Designing an antibody against a GntR family regulator

How can an antibody grip a surface where nonpolar side chains lie among charges and amides? Covering the nonpolar groups is favorable, but polar groups that lose their water need new partners. This is the problem posed by a largely helical site on a DNA-binding GntR family transcriptional regulator from Catenuloplanes.

Target sequence: MGTSKKDRVYDAIRAKILSGDLPAGHKLPPIRLLQEEYGVSYGTLNLVINMLKLEKLIVGYQGDAMYVRHKPGEPPED

Starting antibody Fv: VH: QVQLKESGPGLVAPSQSLSITCTVSGFSLTSYSVNWVRQPPEKGLEWLGMIAGDGYTEYNSALKSRLSITKDNSKSQVFLKMNSLQTDDTARYYCAMVQGFNFIAYWGQGTLVTVSA VL: NIMMTQSPSSLAVSAGEKVTMSCKSSQSLLLTKVKKNFLAWYQQKPGQSPKLLIYWASTRESGVPDRFTGSGSGTDFTLTINSVQTEDLAVYYCHQNMNLSTFGGGTKLEIK

Here is the predicted structure of the unmutated complex.
Amino acid sequence: MGTSKKDRVYDAIRAKILSGDLPAGHKLPPIRLLQEEYGVSYGTLNLVINMLKLEKLIVGYQGDAMYVRHKPGEPPED
Amino acid sequence: QVQLKESGPGLVAPSQSLSITCTVSGFSLTSYSVNWVRQPPEKGLEWLGMIAGDGYTEYNSALKSRLSITKDNSKSQVFLKMNSLQTDDTARYYCAMVQGFNFIAYWGQGTLVTVSA
Amino acid sequence: NIMMTQSPSSLAVSAGEKVTMSCKSSQSLLLTKVKKNFLAWYQQKPGQSPKLLIYWASTRESGVPDRFTGSGSGTDFTLTINSVQTEDLAVYYCHQNMNLSTFGGGTKLEIK
Repeated sequence: MGTSKKDRVYDAIRAKILSGDLPAGHKLPPIRLLQEEYGVSYGTLNLVINMLKLEKLIVGYQGDAMYVRHKPGEPPED
Repeated sequence: QVQLKESGPGLVAPSQSLSITCTVSGFSLTSYSVNWVRQPPEKGLEWLGMIAGDGYTEYNSALKSRLSITKDNSKSQVFLKMNSLQTDDTARYYCAMVQGFNFIAYWGQGTLVTVSA
Repeated sequence: NIMMTQSPSSLAVSAGEKVTMSCKSSQSLLLTKVKKNFLAWYQQKPGQSPKLLIYWASTRESGVPDRFTGSGSGTDFTLTINSVQTEDLAVYYCHQNMNLSTFGGGTKLEIK
């Protein structure tokens, strides 16, 4: 089974957080802009956000602002 | 303390529209999603739809053409409208708040809506 | 649409007995990248609103007694009550939120 759109978007955003392209302590783009950037549904992106929150890479409220927790160069917790 | 309370018409004639107001307290509608769920008498739970903090909505696909969910963040109110009611729309209607990971954590008491001539 | 099927539809047991009920989904609820299943269990006591018991398939909500255990993965999930108490009289619903939120039909638990 191939990689889903959900999984590809998750990998892409995670990579940006880990590389520092999305800096720690900074705000993620709003969900609507992330939808436009990645061409996925709101529901798909919502799953991605939940996955990143589970890894403690981001923090925030559902449907509102999300902030990067992980500092560049530090590995995420499992 | 998180609270949700539904206020509806009680009795509605067939073919008319249903309007229910969910008044919330203890949280901001800009920060949390609110879901609508109904339960016909002696039957199970049916998800109707949701409105997210940023105003995004999703609806049960079988009911989407008849449903509208809106809100007024400043009044802490969420509104459910359902058109073209039939007798099988008789149910207790709940509004409920999701927490953290989109699991429904807080439920209102529900309001009974009876569709009868 | 993800169909959620619960069994049995009802059962009756004596207090202190172990109860197991099933929930099956028509599609996988597993988020493979994080190894979590997007499934919850709800309890609805007579005349009350539903109450969240378990989320992520196996994590108990705050205040939920240890006798409630969720297990399973993918498409097959189980709620177990290890020693049923009289206050556990309720209908139990499973729920998915992978896509367009759906509930199972419920399992009614009665205490003899």

Antibody residues carry H: or L: for the heavy or light chain and are numbered sequentially along each, while target residues have no prefix. All structures and effects on binding are computed, and none has been tested by experiment.

At the start, the light chain covers L47, M51 and L54 and reaches the helix bearing K6, D7, Y10 and D11. The heavy chain meets R32, Y42, N50, K53, L54 and the loop around Y61. Each trial alters the parent sequence, meaning the best design so far.

What does H:G100D do in CDR-H3? It is predicted to strengthen binding. Glycine offers K53 a backbone hydrogen bond, whereas aspartate forms a salt bridge with it. The new charge pair plausibly outweighs the loss of another, between H:D54 and R32. The replacement enters the parent sequence.

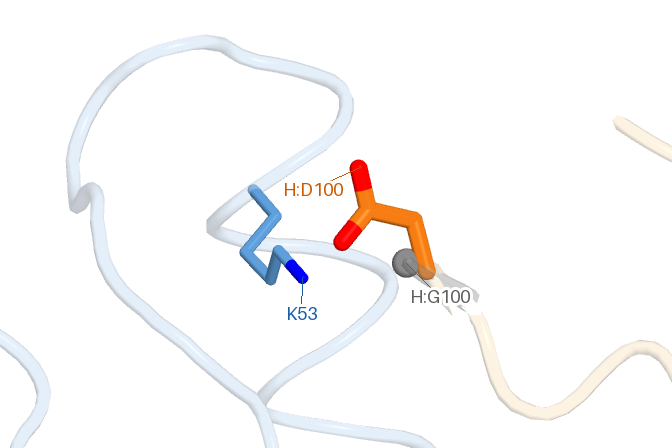
H:G100D beside K53, with the old residue in gray, the new in orange and target residues in blue. In every panel, a dashed line is a polar contact in that particular model; only those that persist from model to model count as bonds in the text.

How does H:Y56S/L:K33G fare? By the model, this variant is far less likely to bind. In the parent sequence, H:Y56 in CDR-H2 rests against Y42, while L:K33 in CDR-L1 lies along D7 and Y10 and pairs with D11. The variant cannot be placed reliably, perhaps because such small residues supply neither set of contacts.

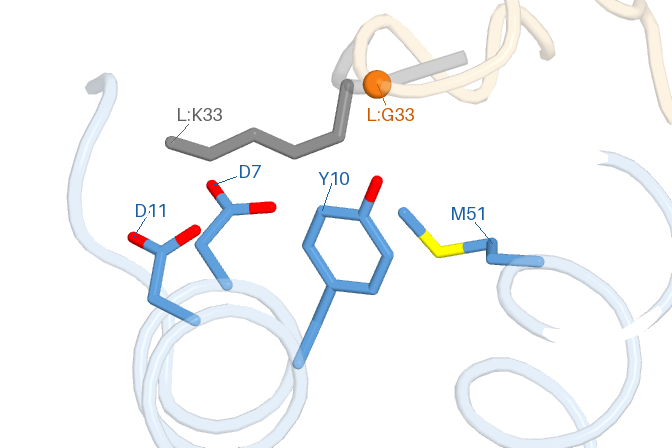
L:K33G with D7, Y10, D11 and M51.

What follows from L:T32Y in CDR-L1? The replacement is predicted to destabilize the complex. Threonine only grazes D7, and tyrosine finds no lasting partner, although L:V34 gains contact with Y10. The ring seems to add bulk without a useful interaction of its own.

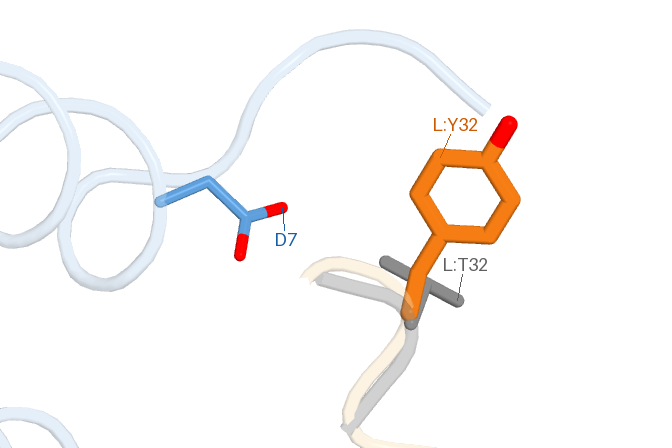
L:T32Y near D7.

What is the effect of H:G53T/H:D100E? The pair is predicted to weaken binding. In CDR-H2, glycine's faint contact with G63 disappears with threonine. Glutamate keeps the charge of H:D100 but merely brushes K53, suggesting that length matters to the salt bridge, though either replacement could cause the decline.

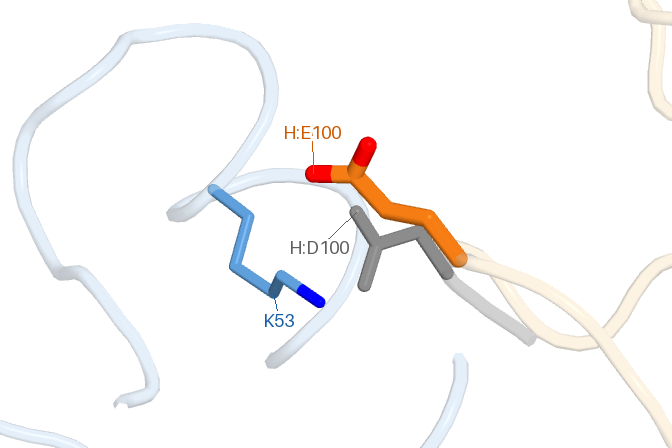
H:D100E beside K53.

How does CDR-H3 respond to H:D100Y/H:F101S? Binding is predicted to weaken sharply, and no dependable bound arrangement emerges. Tyrosine removes the charge that pairs with K53, and serine removes the ring lying against N50, K53 and L54. Both losses may matter, but their shares cannot be separated.

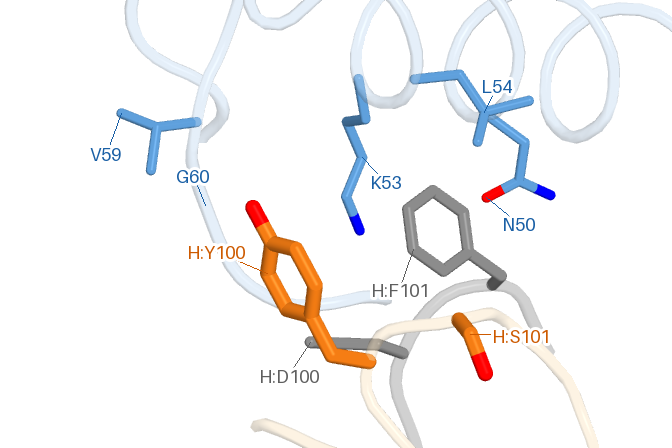
H:D100Y/H:F101S with N50, K53, L54, V59 and G60.

Does H:S31G in CDR-H1 make a difference? Predicted binding stays about the same, so the parent sequence is kept. Serine skims Y61, G63 and D64, and glycine skims Q62 and D64, so little seems to be at stake. The H:D100 salt bridge to K53 also disappears, without evident cost.

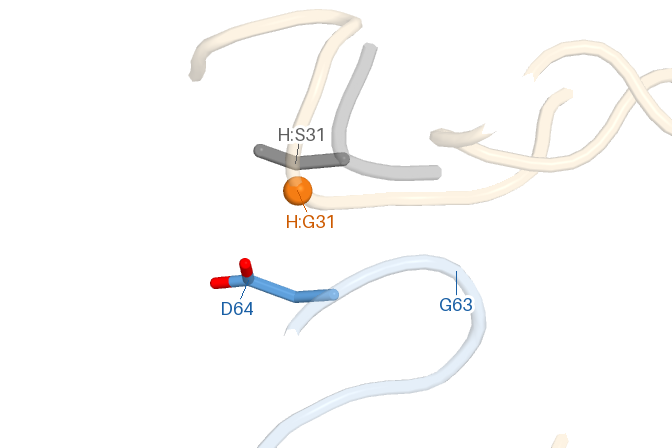
H:S31G near G63 and D64.

What happens with L:L31I in CDR-L1? It is predicted to destabilize the complex greatly. Leucine fits against both K6 and M51, while isoleucine keeps only M51. The two are equal in size, but isoleucine branches closer to the backbone, so shape probably matters here beyond nonpolar character.

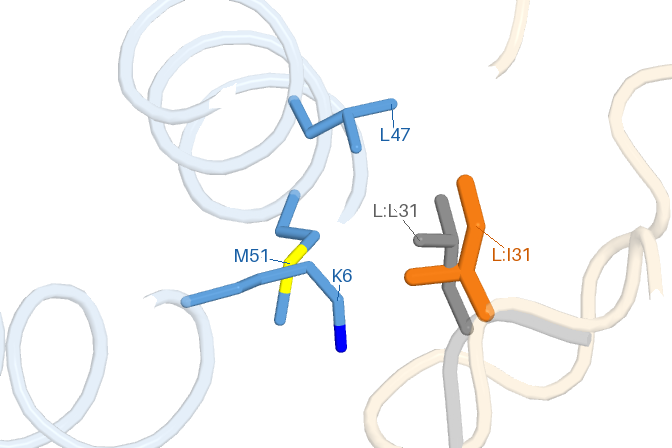
L:L31I with K6, L47 and M51.

Where does H:F101V/L:V34I lead? The variant is less likely to bind, by the model. Valine retains just a light touch on L54, where phenylalanine spans N50, K53 and L54. In CDR-L1, isoleucine keeps M51 but gives up L54 and E55. H:S31 gains packing with Y61 and H:S33 a hydrogen bond to Q62, while the H:D100 salt bridge is lost. Thinner coverage around L54 is a plausible cause.

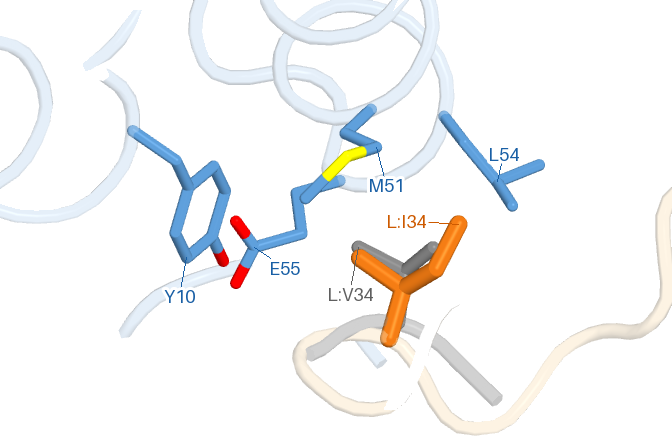
L:V34I with Y10, M51, L54 and E55.

What comes of L:K33W/L:W56I? These replacements are predicted to weaken binding severely, leaving the antibody's position uncertain. Tryptophan cannot reproduce lysine's salt bridge to D11, and isoleucine removes the broad CDR-L2 ring that lies against L54. Either change could contribute.

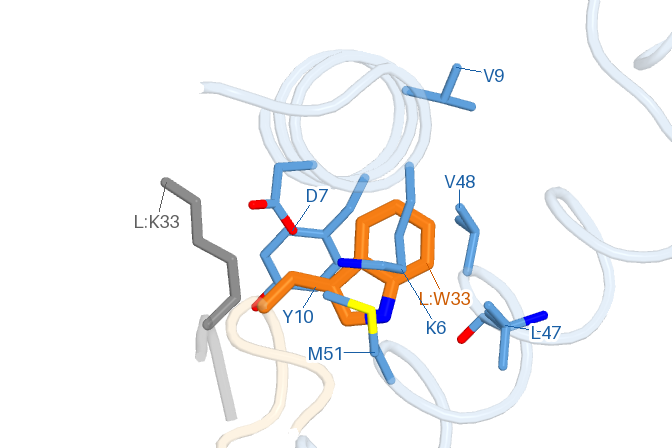
L:K33W laid onto the parent sequence's pose, with K6, D7, V9, Y10, L47, V48 and M51.

How does L:K36Y/L:W56L compare? Predicted stability is essentially unchanged, and neither replacement is kept. Tyrosine in CDR-L1 meets L54 as lysine does, while leucine makes less contact with it than tryptophan. L:F38 gains contact with N50 and L54, and L:V34 trades L54 for Y10, so neighbors may be compensating.

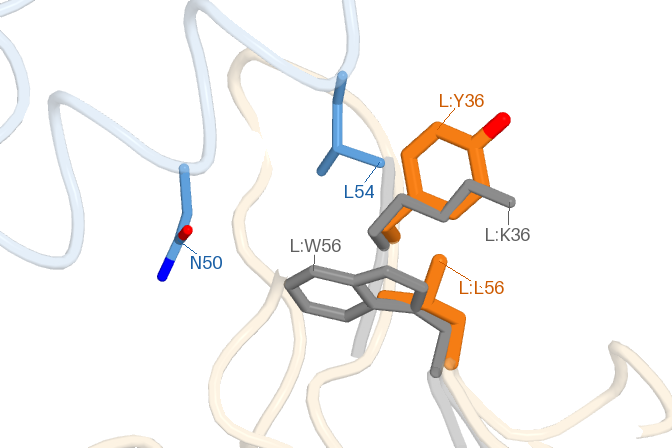
L:K36Y/L:W56L beside N50 and L54.

What does H:D54Y bring to CDR-H2? It is predicted to weaken binding. Aspartate hardly reaches Y42, whereas tyrosine lies against R32 and Y42 and hydrogen bonds to Q35. H:M50 also gains contact with Y42, and L:W56 with N50. These added contacts do not explain the result.

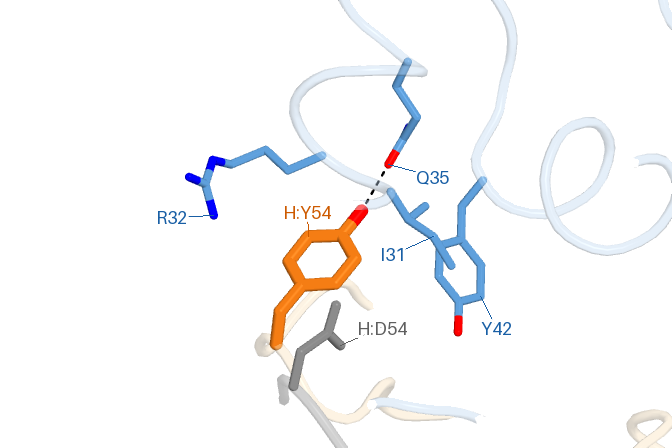
H:D54Y with I31, R32, Q35 and Y42.

Does H:S31D/H:Y56F shift the balance? By the model, binding is about as likely as before, and the parent sequence stands. Aspartate sits more firmly on Y61 than serine does but brings its negative charge near D64, effects that may cancel. Phenylalanine preserves the packing with Y42, suggesting that the ring matters more than tyrosine's hydroxyl.

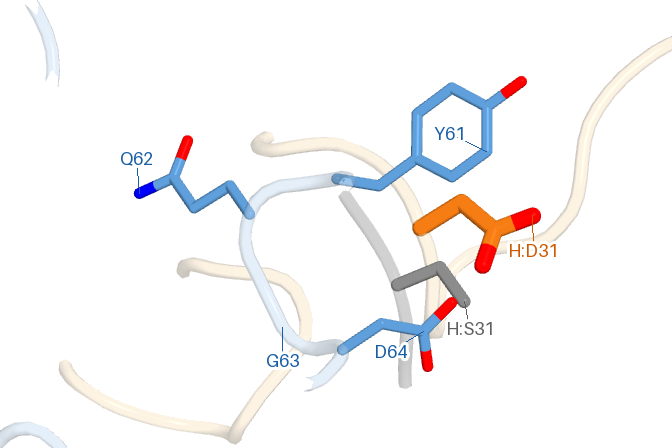
H:S31D with Y61, Q62, G63 and D64.

What about H:Y32R in CDR-H1? It leaves predicted binding much as it is and is not adopted. Arginine lies against Y61 as tyrosine does, its long side chain apparently substituting for the ring. H:D100 loses its salt bridge and H:F101 its contact with N50, with no clear net penalty.

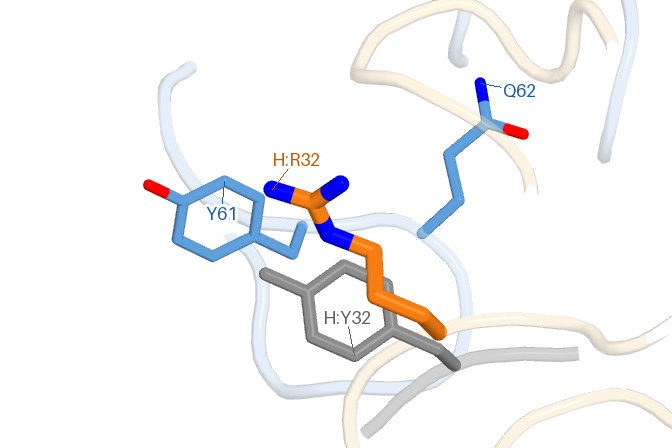
H:Y32R beside Y61 and Q62.

How does the complex take H:Y56E/L:L31I? The pair is predicted to destabilize it greatly, and no trustworthy pose results. Glutamate removes the ring that meets Y42, and isoleucine replaces the leucine touching K6 and M51. Since L:L31I is very damaging alone, this trial says little about glutamate.

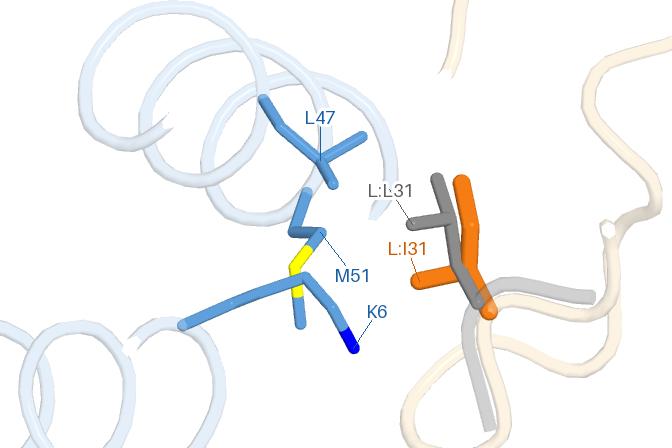
L:L31I shown with K6, L47 and M51.

What does L:K33F do on its own? The antibody becomes far less likely to bind, by the model, and has no convincing placement. Lysine offers a flexible stalk to D7 and Y10 and a positive tip to D11. A rigid, neutral ring has neither feature, which may also help explain the earlier result with tryptophan here.

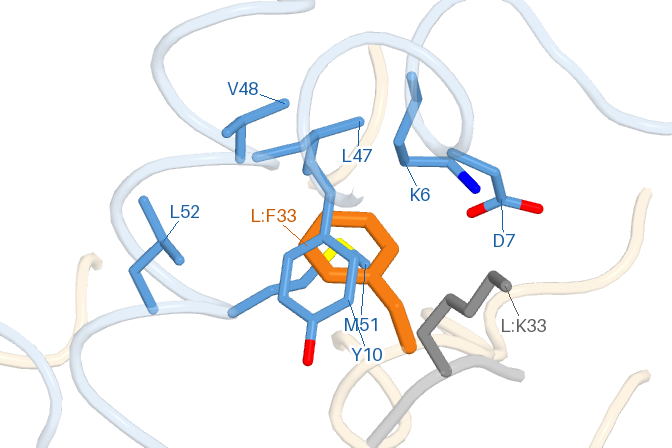
L:K33F laid onto the parent sequence's pose, with K6, D7, Y10, L47, V48, M51 and L52.

What changes with L:F38Y in CDR-L1? The replacement is predicted to stabilize the complex. The ring still rests on L47, and tyrosine adds a hydrogen bond to N50. Giving that amide a partner probably accounts for the gain, even though the H:D100 salt bridge drops out of this model. L:Y38 joins the parent sequence.

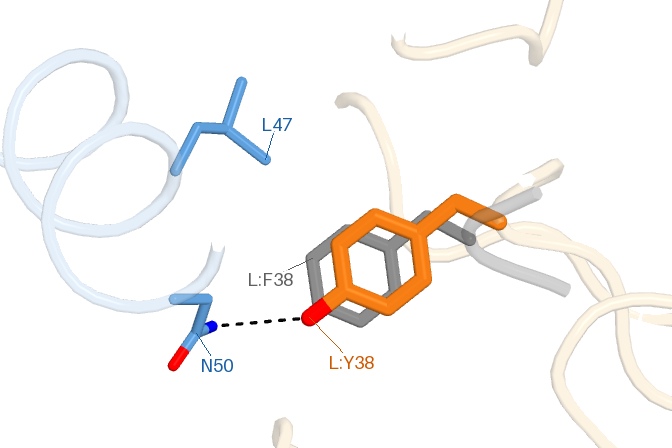
L:F38Y beside L47 and N50.

What results from H:V98T/L:Y38K? Together they are predicted to strengthen binding, and both are kept. Lysine gives up the packing with L47 but maintains a hydrogen bond to N50. Neither valine nor threonine at H:98, in CDR-H3, makes steady target contact. Elsewhere, H:T30 and H:S31 gain hydrogen bonds to D64 and H:Y32 to Y61, while L:K33 loses contact with M51. CDR-H1 may be settling better against the target loop, but neither replacement can be credited alone.

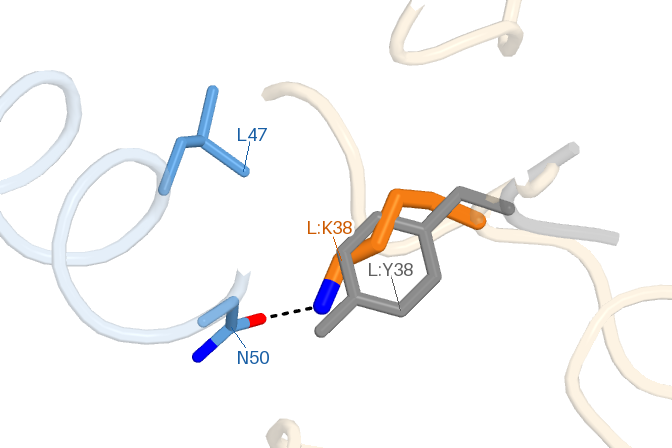
L:Y38K beside L47 and N50.

The best design overall carries H:V98T/H:G100D/L:F38K relative to the start. By the model it is far more likely to bind, with a confidently predicted interface that includes the salt bridge from H:D100 to K53.

Final sequence: VH: QVQLKESGPGLVAPSQSLSITCTVSGFSLTSYSVNWVRQPPEKGLEWLGMIAGDGYTEYNSALKSRLSITKDNSKSQVFLKMNSLQTDDTARYYCAMTQDFNFIAYWGQGTLVTVSA VL: NIMMTQSPSSLAVSAGEKVTMSCKSSQSLLLTKVKKNKLAWYQQKPGQSPKLLIYWASTRESGVPDRFTGSGSGTDFTLTINSVQTEDLAVYYCHQNMNLSTFGGGTKLEIK

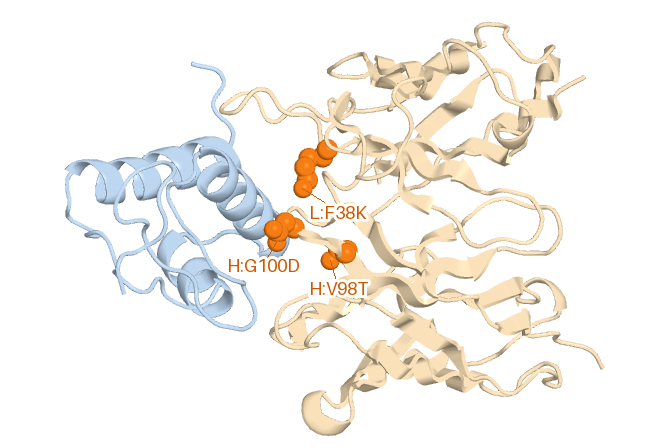
The whole complex, with the target in pale blue, the antibody in pale orange and the side chains of H:V98T/H:G100D/L:F38K as orange spheres.

What does this target want from a binder? In the light chain, the predictions favor leucine at L:31 against K6 and M51, lysine at L:33 to pair with D11, and a hydrogen bond donor at L:38 for N50, either tyrosine or, alongside H:T98, lysine. In the heavy chain they favor aspartate at H:100 near K53, although its salt bridge comes and goes between models. Aromatic rings also appear useful at H:101, across N50, K53 and L54, and at H:56, against Y42, but that evidence comes from paired replacements.

The predictions leave more freedom at H:31, H:32, L:36 and L:56, where some alternatives make little difference. They argue against isoleucine at L:31, removing the lysine at L:33, shrinking H:F101, and placing tyrosine at L:32 or H:54. Overall, they favor closely fitted nonpolar shapes and well-placed polar partners over extra bulk.